Student: The target is the transcriptional regulatory protein RcsB from Escherichia coli: MNNMNVIIADDHPIVLFGIRKSLEQIEWVNVVGEFEDSTALINNLPKLDAHVLITDLSMPGDKYGDGITLIKYIKRHFPSLSIIVLTMNNNPAILSAVLDLDIEGIVLKQGAPTDLPKALAALQKGKKFTPESVSRLLEKISAGGYGDKRLSPKESEVLRLFAEGFLVTEIAKKLNRSIKTISSQKKSAMMKLGVENDIALLNYLSSVTLSPADKD

The starting nanobody, numbered sequentially along its chain, is: QVQLQESGGGLVQPGGSLRLSCAASGFTFSNYSMSWVRQAPGEGREWVSYISAHTGAAYYARSVKGRFTIARDNVKNTLYLLMDSLKSDDTAVYYCARVKKFNPFNPRFDHWGQGTQVTVSS

Computed backbone of the complex, before any changes:
């Protein structure tokens, strides 16, 4: 009888315990590793016969980082490994950017006890998994996710300065534009990215602008 | 570009043995799990065997378990299938396939070789 070998990674031991307990009830699933940081995860992946990684986006790990950068690294070096992202973050821009990485599923932590078994069952059948709540959030994004080439150069300028911590008034002064113009350009960029407020915008920008050069 | 080229097929008597080889290029062979898949005349493709990228763990279809051995040489970028105790039912074209995502219940492949014919007859 075939078993699906699963690794779980999350920097909170209680989350790892809860996930393992949920998965123990599935007779065709075998948890072969649990890791609390990305360095331990990456160093042990070659030593394990793992089929699926269930991972949080946020973890410590100096060498390999976390988030989208970590997932890109894993896909490059372990391309046959199926990835399910487990996250508390419901920012549509971040979720869309993660889905654009061609992963096998997303599960929100608050729904994990019911949704992880469903995600693994979908994988067993060769299908991807996205919870309904994530699908509804993604309906708010009419364009693609990260790297939307429809941002104008002026809009990109404004977002860069906003990510650096400048107020709209300060950006207006720095770029020699009116406050109304900067506010309009910021609002237009937010609409194109599918983010609704400044907190969501900053979360998106920090997740996608940390590595302007693609690292292998 | 990814290339997979099988060799080692041929005509063999029942009970005989063959070794198939698959030369791989255009990708980092050691990062990918690999599989053998066969297609008998007039039938669909049947999964035969799988070998894990990193641990070398091997899996076999029930119809070939105990008779076939999958192996890989990550230095030579070559996949092997050692076939013993061949039966007429083993007659098929054998394909080397690169595993896209490992799924022991529904394996998926993204690249295939041209195939090598194995014929078992007296």
């Amino acid at each position: 009888m075939n078993n699906m070998n699963v690794i779980i990674a999350d920097d909170h031991p209680i989350v790892l315990f809860g996930i393992r307990k949920s998965l123990e009830q599935i007779e065709w699933v075998n948890v072969v590793g649990e890791f609390e940081d990305s360095t331990a995860l990456i160093n042990n992946l070659p030593k394990l016969d793992a089929h699926v990684l269930i991972t949080d986006l946020s973890m410590p790990g100096d060498k390999y980082g976390d988030g989208i950068t970590l997932i890109k690294y894993i896909k490059r070096h372990f391309p046959s490994l199926s990835i399910i992202v487990l996250t508390m973050n419901n920012n549509p821009a971040i979720l869309s950017a993660v889905l654009d990485l061609d992963i096998e599923g997303i599960v929100l932590k608050q729904g994990a006890p019911t949704d992880l078994p469903k995600a693994l069952a979908a994988l067993q059948k060769g299908k991807k998994f996205t919870p309904e709540s994530v699908s509804r959030l993604l309906e708010k994004i009419s364009a693609g996710g990260y790297g939307d080439k429809r941002l104008s150069p002026k809009e990109s300028e404004v977002l860069r300065l906003f990510a650096e911590g400048f107020l709209v008034t300060e950006i207006a002064k720095k770029l020699n534009r009116s406050i109304k113009t900067i506010s309009s350009q910021k609002k237009s960029a937010m609409m194109k990215l599918g983010v609704e407020n400044d907190i969501a915008l900053l979360n998106y920008l920090s997740s996608v602008t940390l590595s302007p050069a693609d690292k292998d | 570009q990814v290339q997979l080229q099988e060799s080692g097929g041929g005509l063999v008597q029942p009970g005989g043995s063959l070794r198939l080889s698959c030369a791989a290029s255009g990708f980092t062979f050691s990062n990918y799990s690999m599989s053998w898949v066969r297609q008998a005349p007039g039938e669909g493709r049947e999964w035969v065997s799988y070998i894990s990228a990193h641990t070398g763990a091997a899996y076999y279809a029930r119809s070939v378990k105990g008779r076939f051995t999958i192996a890989r040489d990550n230095v030579k970028n070559t996949l092997y299938l050692l076939m013993d105790s061949l039966k007429s039912d083993d007659t098929a074209v054998y394909y080397c396939a690169r595993v896209k995502k490992f799924n022991p219940f529904n394996p998926r492949f993204d690249h295939w070789g041209q195939g090598t014919q194995v014929t078992v007859s007296s």

Tutor: All structures and binding effects here are computed predictions, not measurements.

Student: The binder's H54, in CDR2, rests against target P46 and F78. What does H54Y do to binding?

Tutor: It reduces predicted binding. The mutant has no reliable pose, so its contacts are unknown. Tyrosine may be too large for the space histidine occupies.

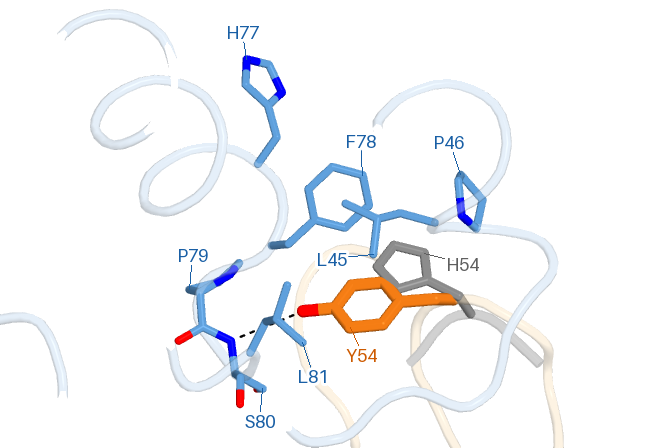
H54Y, with the old side chain gray, the new one orange, and target residues including P46 and F78 blue. Dashes in these pictures mark polar contacts in a single prediction; the text follows the consensus of the predictions, so the two can differ.

Student: Next door, binder T55 touches target K47, L48 and D49. Gain, loss or no change from T55W?

Tutor: A predicted loss. The binder cannot be placed with confidence, perhaps because a bulky indole crowds a spot that suits a small residue.

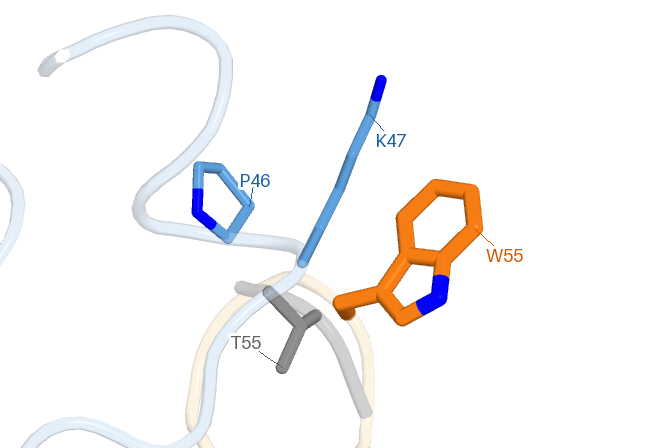
T55W near target P46 and K47, with the old binder laid onto the new pose.

Student: In CDR3, binder V99 has a backbone hydrogen bond with target S80. Is V99N bad news?

Tutor: Neither good nor bad, as modelled, and the swap is not kept. N99 only grazes S80. Binder S33 gains a backbone bond to S80, and binder W47 and Y59 reach target M1, but a contact with target D49, a salt bridge to target E104 and a bond to target N2 disappear. These changes may cancel out.

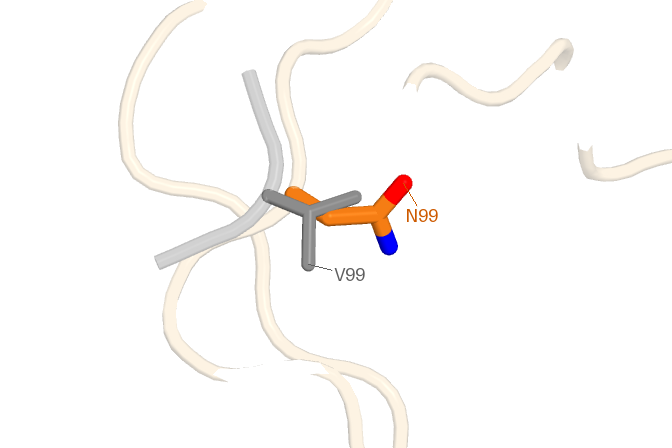
Close-up of V99N on the binder.

Student: Binder N31, in CDR1, lies against target H77 and P79, and binder A57, in CDR2, against target D49. If N31D+A57S were the only difference from the running best, would binding stay the same?

Tutor: No, it is expected to decrease. With no trustworthy pose and two swaps at once, neither can take the blame alone.

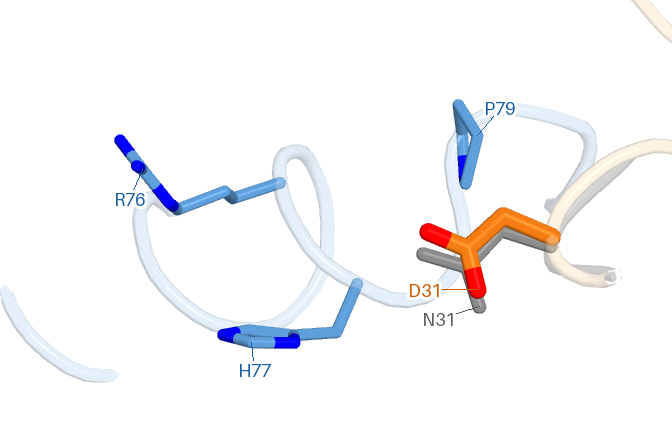
N31D beside target R76, H77 and P79.

Student: Binder F105, in CDR3, nestles among target N2, M4, W28 and Q124. Would F105M be a step backward?

Tutor: Yes, predicted binding worsens, and the placement is uncertain. Methionine is hydrophobic too, but its flexible chain probably fills this patch less well than a flat ring.

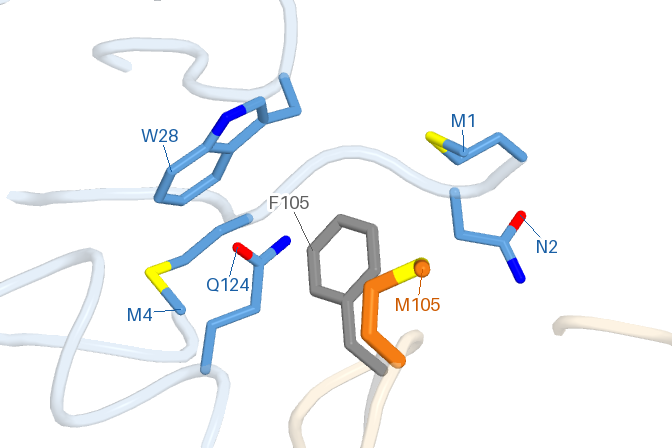
F105M among target M1, N2, M4, W28 and Q124.

Student: Binder R108, also in CDR3, hydrogen-bonds to the backbone of target G126. Summarise the consequence of R108H.

Tutor: Reduced binding is predicted, with no dependable pose. Histidine is shorter and stiffer, so it may struggle to reach that backbone.

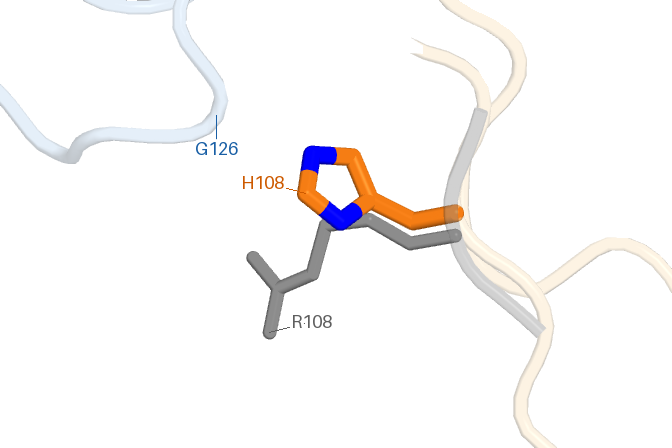
R108H with target G126.

Student: In the same loop, binder N103 bonds to the backbones of target L123 and Q124 and leans on Q124. Gain, loss or no change from N103M?

Tutor: Essentially no predicted change, so the starting design remains the running best. Methionine's side chain cannot donate those bonds, but the pose is too uncertain for contacts to explain why the swap is tolerated.

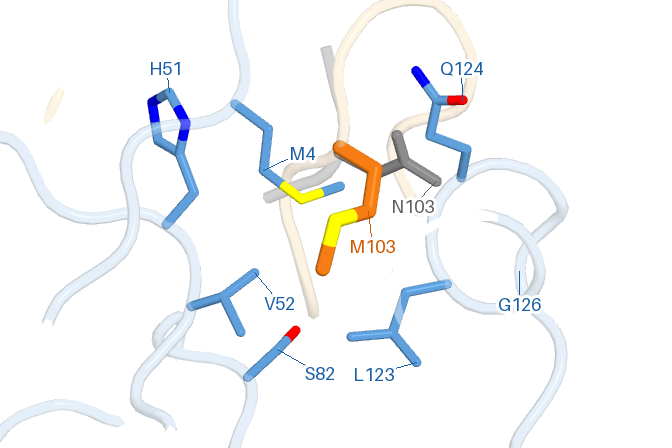
N103M with target residues including H51, L123 and Q124.

Student: Back to binder R108 and its bond to target G126. Is R108Q bad news?

Tutor: No, the prediction is good news, and this mutant becomes the running best. Q108 keeps the bond to the G126 backbone. Glutamine is a flexible donor, unlike histidine, and shedding arginine's charge may help beside the target's lysine-rich stretch.

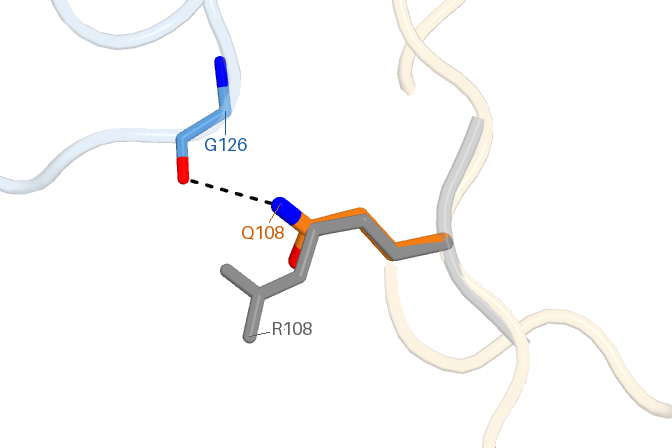
R108Q with target G126.

Student: In CDR1, binder N31 now touches target P79, while binder S33 just brushes target S80. With only N31Y+S33D added, would binding stay the same?

Tutor: No, computed binding decreases, and no convincing pose emerges. The bulky ring or the added charge could be responsible, but the pair does not separate them.

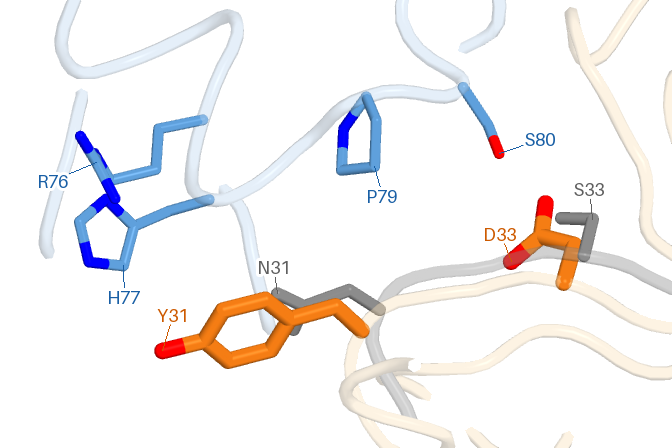
N31Y+S33D near target R76, H77, P79 and S80.

Student: In CDR3, binder F102 rests on target H51 and shares a backbone-to-backbone bond with target S80. Binder N106 touches target K125 and bonds to its backbone. Would F102Y+N106V be a step backward?

Tutor: No, a predicted step forward, and both swaps join R108Q in the running best. Y102 keeps the old contacts, adds a hydrogen bond to H51 and presses against S80. V106 still touches K125, without the bond. Elsewhere, binder N31 gains a bond to the backbone of target R76, while binder Q108 loses its bond to target G126. The new hydroxyl may help, or valine may suit lysine's hydrocarbon stem, but neither swap earns the credit alone.

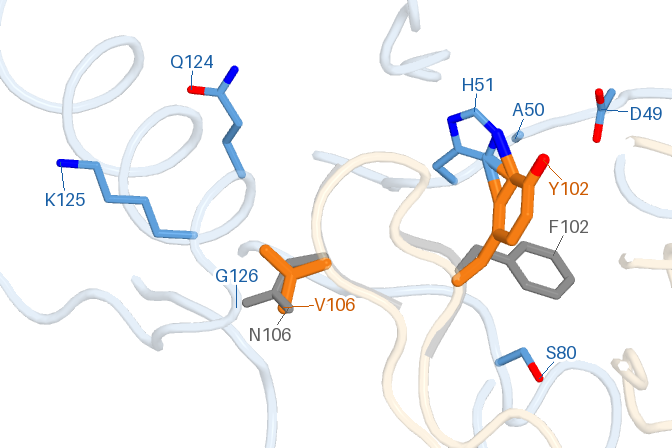
F102Y+N106V with target residues including H51, S80 and K125.

Student: Binder N31 now bonds to target R76 and touches target H77 and P79. What is the consequence of N31D alone?

Tutor: Greatly reduced binding, by prediction, with no reliable pose. Aspartate is nearly the same shape, but it adds a charge and cannot donate a side-chain hydrogen bond. Either could matter, and this swap may also have hurt the earlier N31D+A57S mutant.

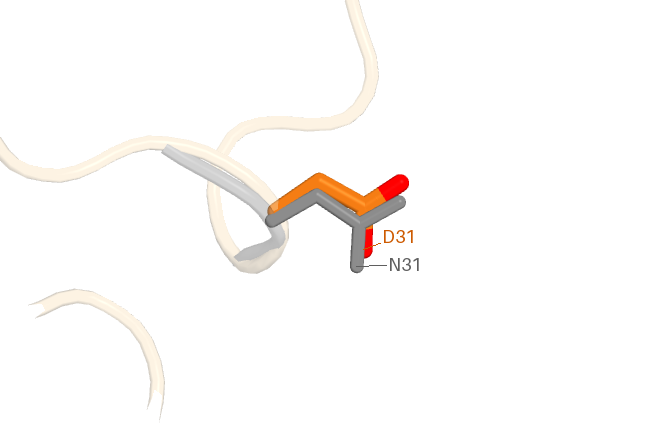
N31D, with the old binder laid onto the new pose.

Student: Binder K101, in CDR3, bonds to the backbones of target P79 and L81, touches target S80 and E104, and forms a salt bridge with E104, though the target's positive K75 is close. Binder Y102 bonds to target H51 and S80. Gain, loss or no change from K101R+Y102F?

Tutor: A computed loss. R101 forms salt bridges with target D102 and E104, but gives up the backbone bonds and approaches target K128. F102 loses the bond to H51, and the binder's bonds to target R76 and N2 also go, despite some new contacts elsewhere. Lysine's fit against the backbone may matter more than extra charge pairing, although the second swap clouds that inference.

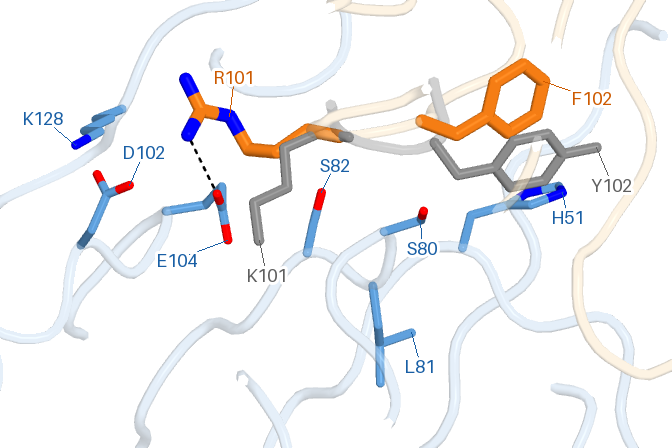
K101R+Y102F with target residues including H51, D102, E104 and K128.

Student: Binder N31 bonds to target R76, and binder Y102 to target H51. Is N31L+Y102F bad news?

Tutor: No, predicted binding is about the same, and the running best stays. Both bonds vanish, but L31 still lies against target H77 and P79, and F102 keeps its H51 contact and its backbone bond with target S80. Several binder residues now touch target M1, while binder P104 leaves target N2. The lost bonds may be dispensable, or the new packing may compensate.

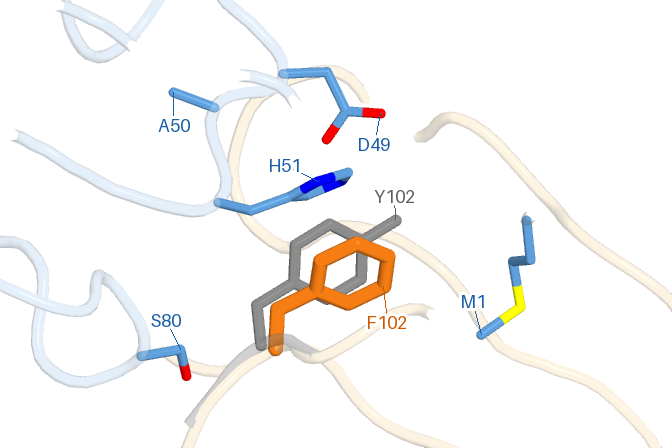
Y102F with target residues including M1, H51 and S80.

Student: In CDR2, binder H54 sits against target P46 and F78, and binder Y59 hydrogen-bonds to target D49. If H54F+Y59H were the only difference, would binding stay the same?

Tutor: No, it is predicted to fall sharply, and the pose cannot be trusted. As with H54Y, a larger ring may fit poorly at 54, but the shorter H59 could also fail to reach D49.

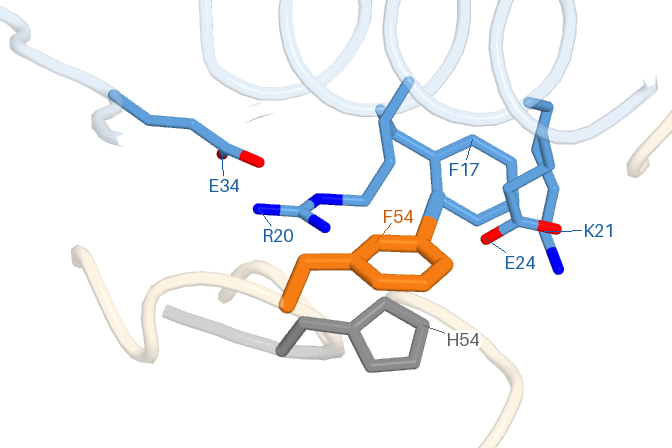
H54F with target F17, R20, K21, E24 and E34, with the old binder laid onto the new pose.

Student: Binder T55 now touches target L48 and D49. Would T55V be a step backward?

Tutor: Yes, modelled binding worsens. V55 touches both, plus target K47, but binder N31 loses its bond to target R76 and binder P104 its contact with target H51. Valine matches threonine's shape, so the hydroxyl probably matters beside the charged D49.

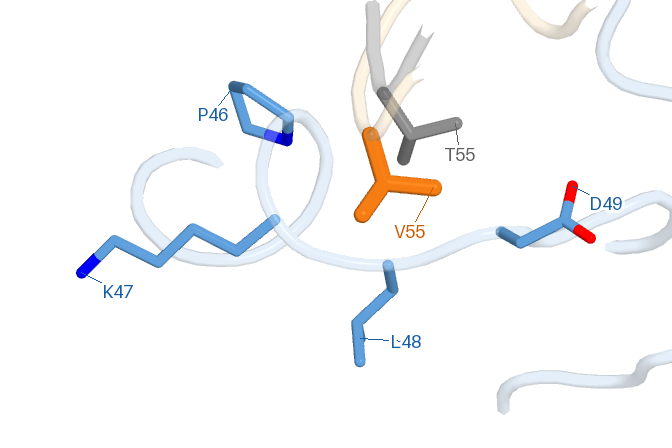
T55V beside target P46, K47, L48 and D49.

Student: Binder F109, in CDR3, makes no lasting contact with the target. Summarise the consequence of F109Y.

Tutor: Enhanced binding is predicted, and the swap enters the running best. Y109 makes no lasting contact either, so its contacts do not explain the gain. It might help support the loop's shape.

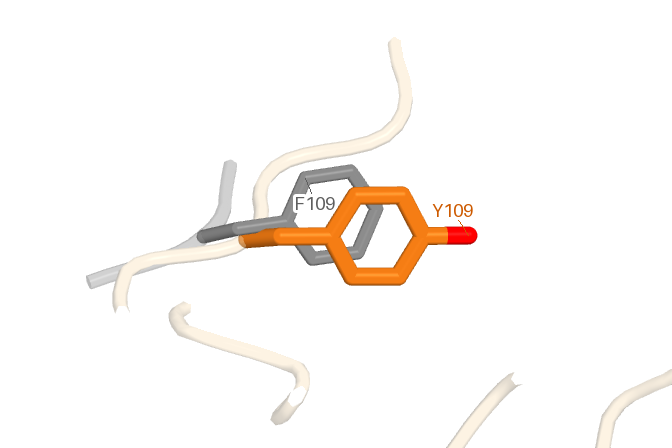
Close-up of F109Y on the binder.

Student: Binder Y32, in CDR1, leans on target P79. Gain, loss or no change from Y32T?

Tutor: A predicted loss. T32 has no stable hold on the target, although binder N31 gains a bond to the backbone of target H77. Aromatic rings sit well against proline, and threonine is probably too short to substitute.

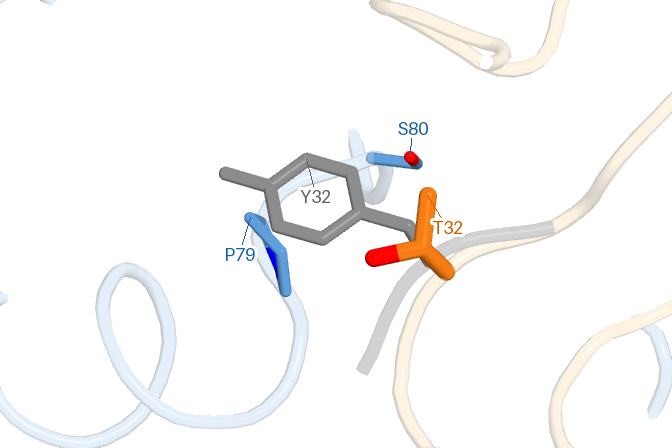
Y32T near target P79 and S80.

Student: Which design comes out best overall?

Tutor: The one carrying F102Y+N106V+R108Q+F109Y: QVQLQESGGGLVQPGGSLRLSCAASGFTFSNYSMSWVRQAPGEGREWVSYISAHTGAAYYARSVKGRFTIARDNVKNTLYLLMDSLKSDDTAVYYCARVKKYNPFVPQYDHWGQGTQVTVSS

It is predicted to bind far better than the starting design, with moderate confidence in the modelled interface.

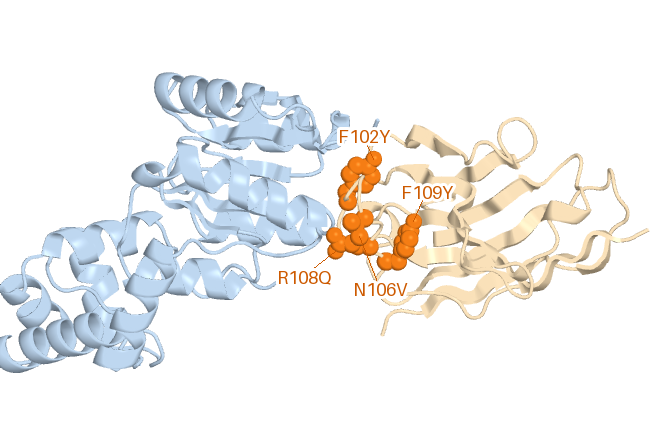
The whole final complex, with the target pale blue, the binder pale orange, and side chains that differ from the start as orange spheres.

Student: What does this target want from a binder?

Tutor: The predictions favor a CDR3 that hydrogen-bonds along target P79 to L81, with lysine at binder 101 also pairing with target E104. They favor an aromatic ring at binder 102 against target H51, and phenylalanine at 105 against target M4 and W28. On the binder, glutamine is preferred at 108 and tyrosine at 109, though neither holds the target directly in the final complex, while valine at 106 is supported only in combination.

In the other loops, they favor asparagine or possibly leucine at binder 31 and tyrosine at 32 around target P79, histidine at 54 against target P46 and F78, and a small, polar threonine at 55 beside target D49. The binder changes to avoid are aspartate at 31, larger rings at 54, tryptophan or valine at 55, histidine at 108, and losing the ring at 32 or 105.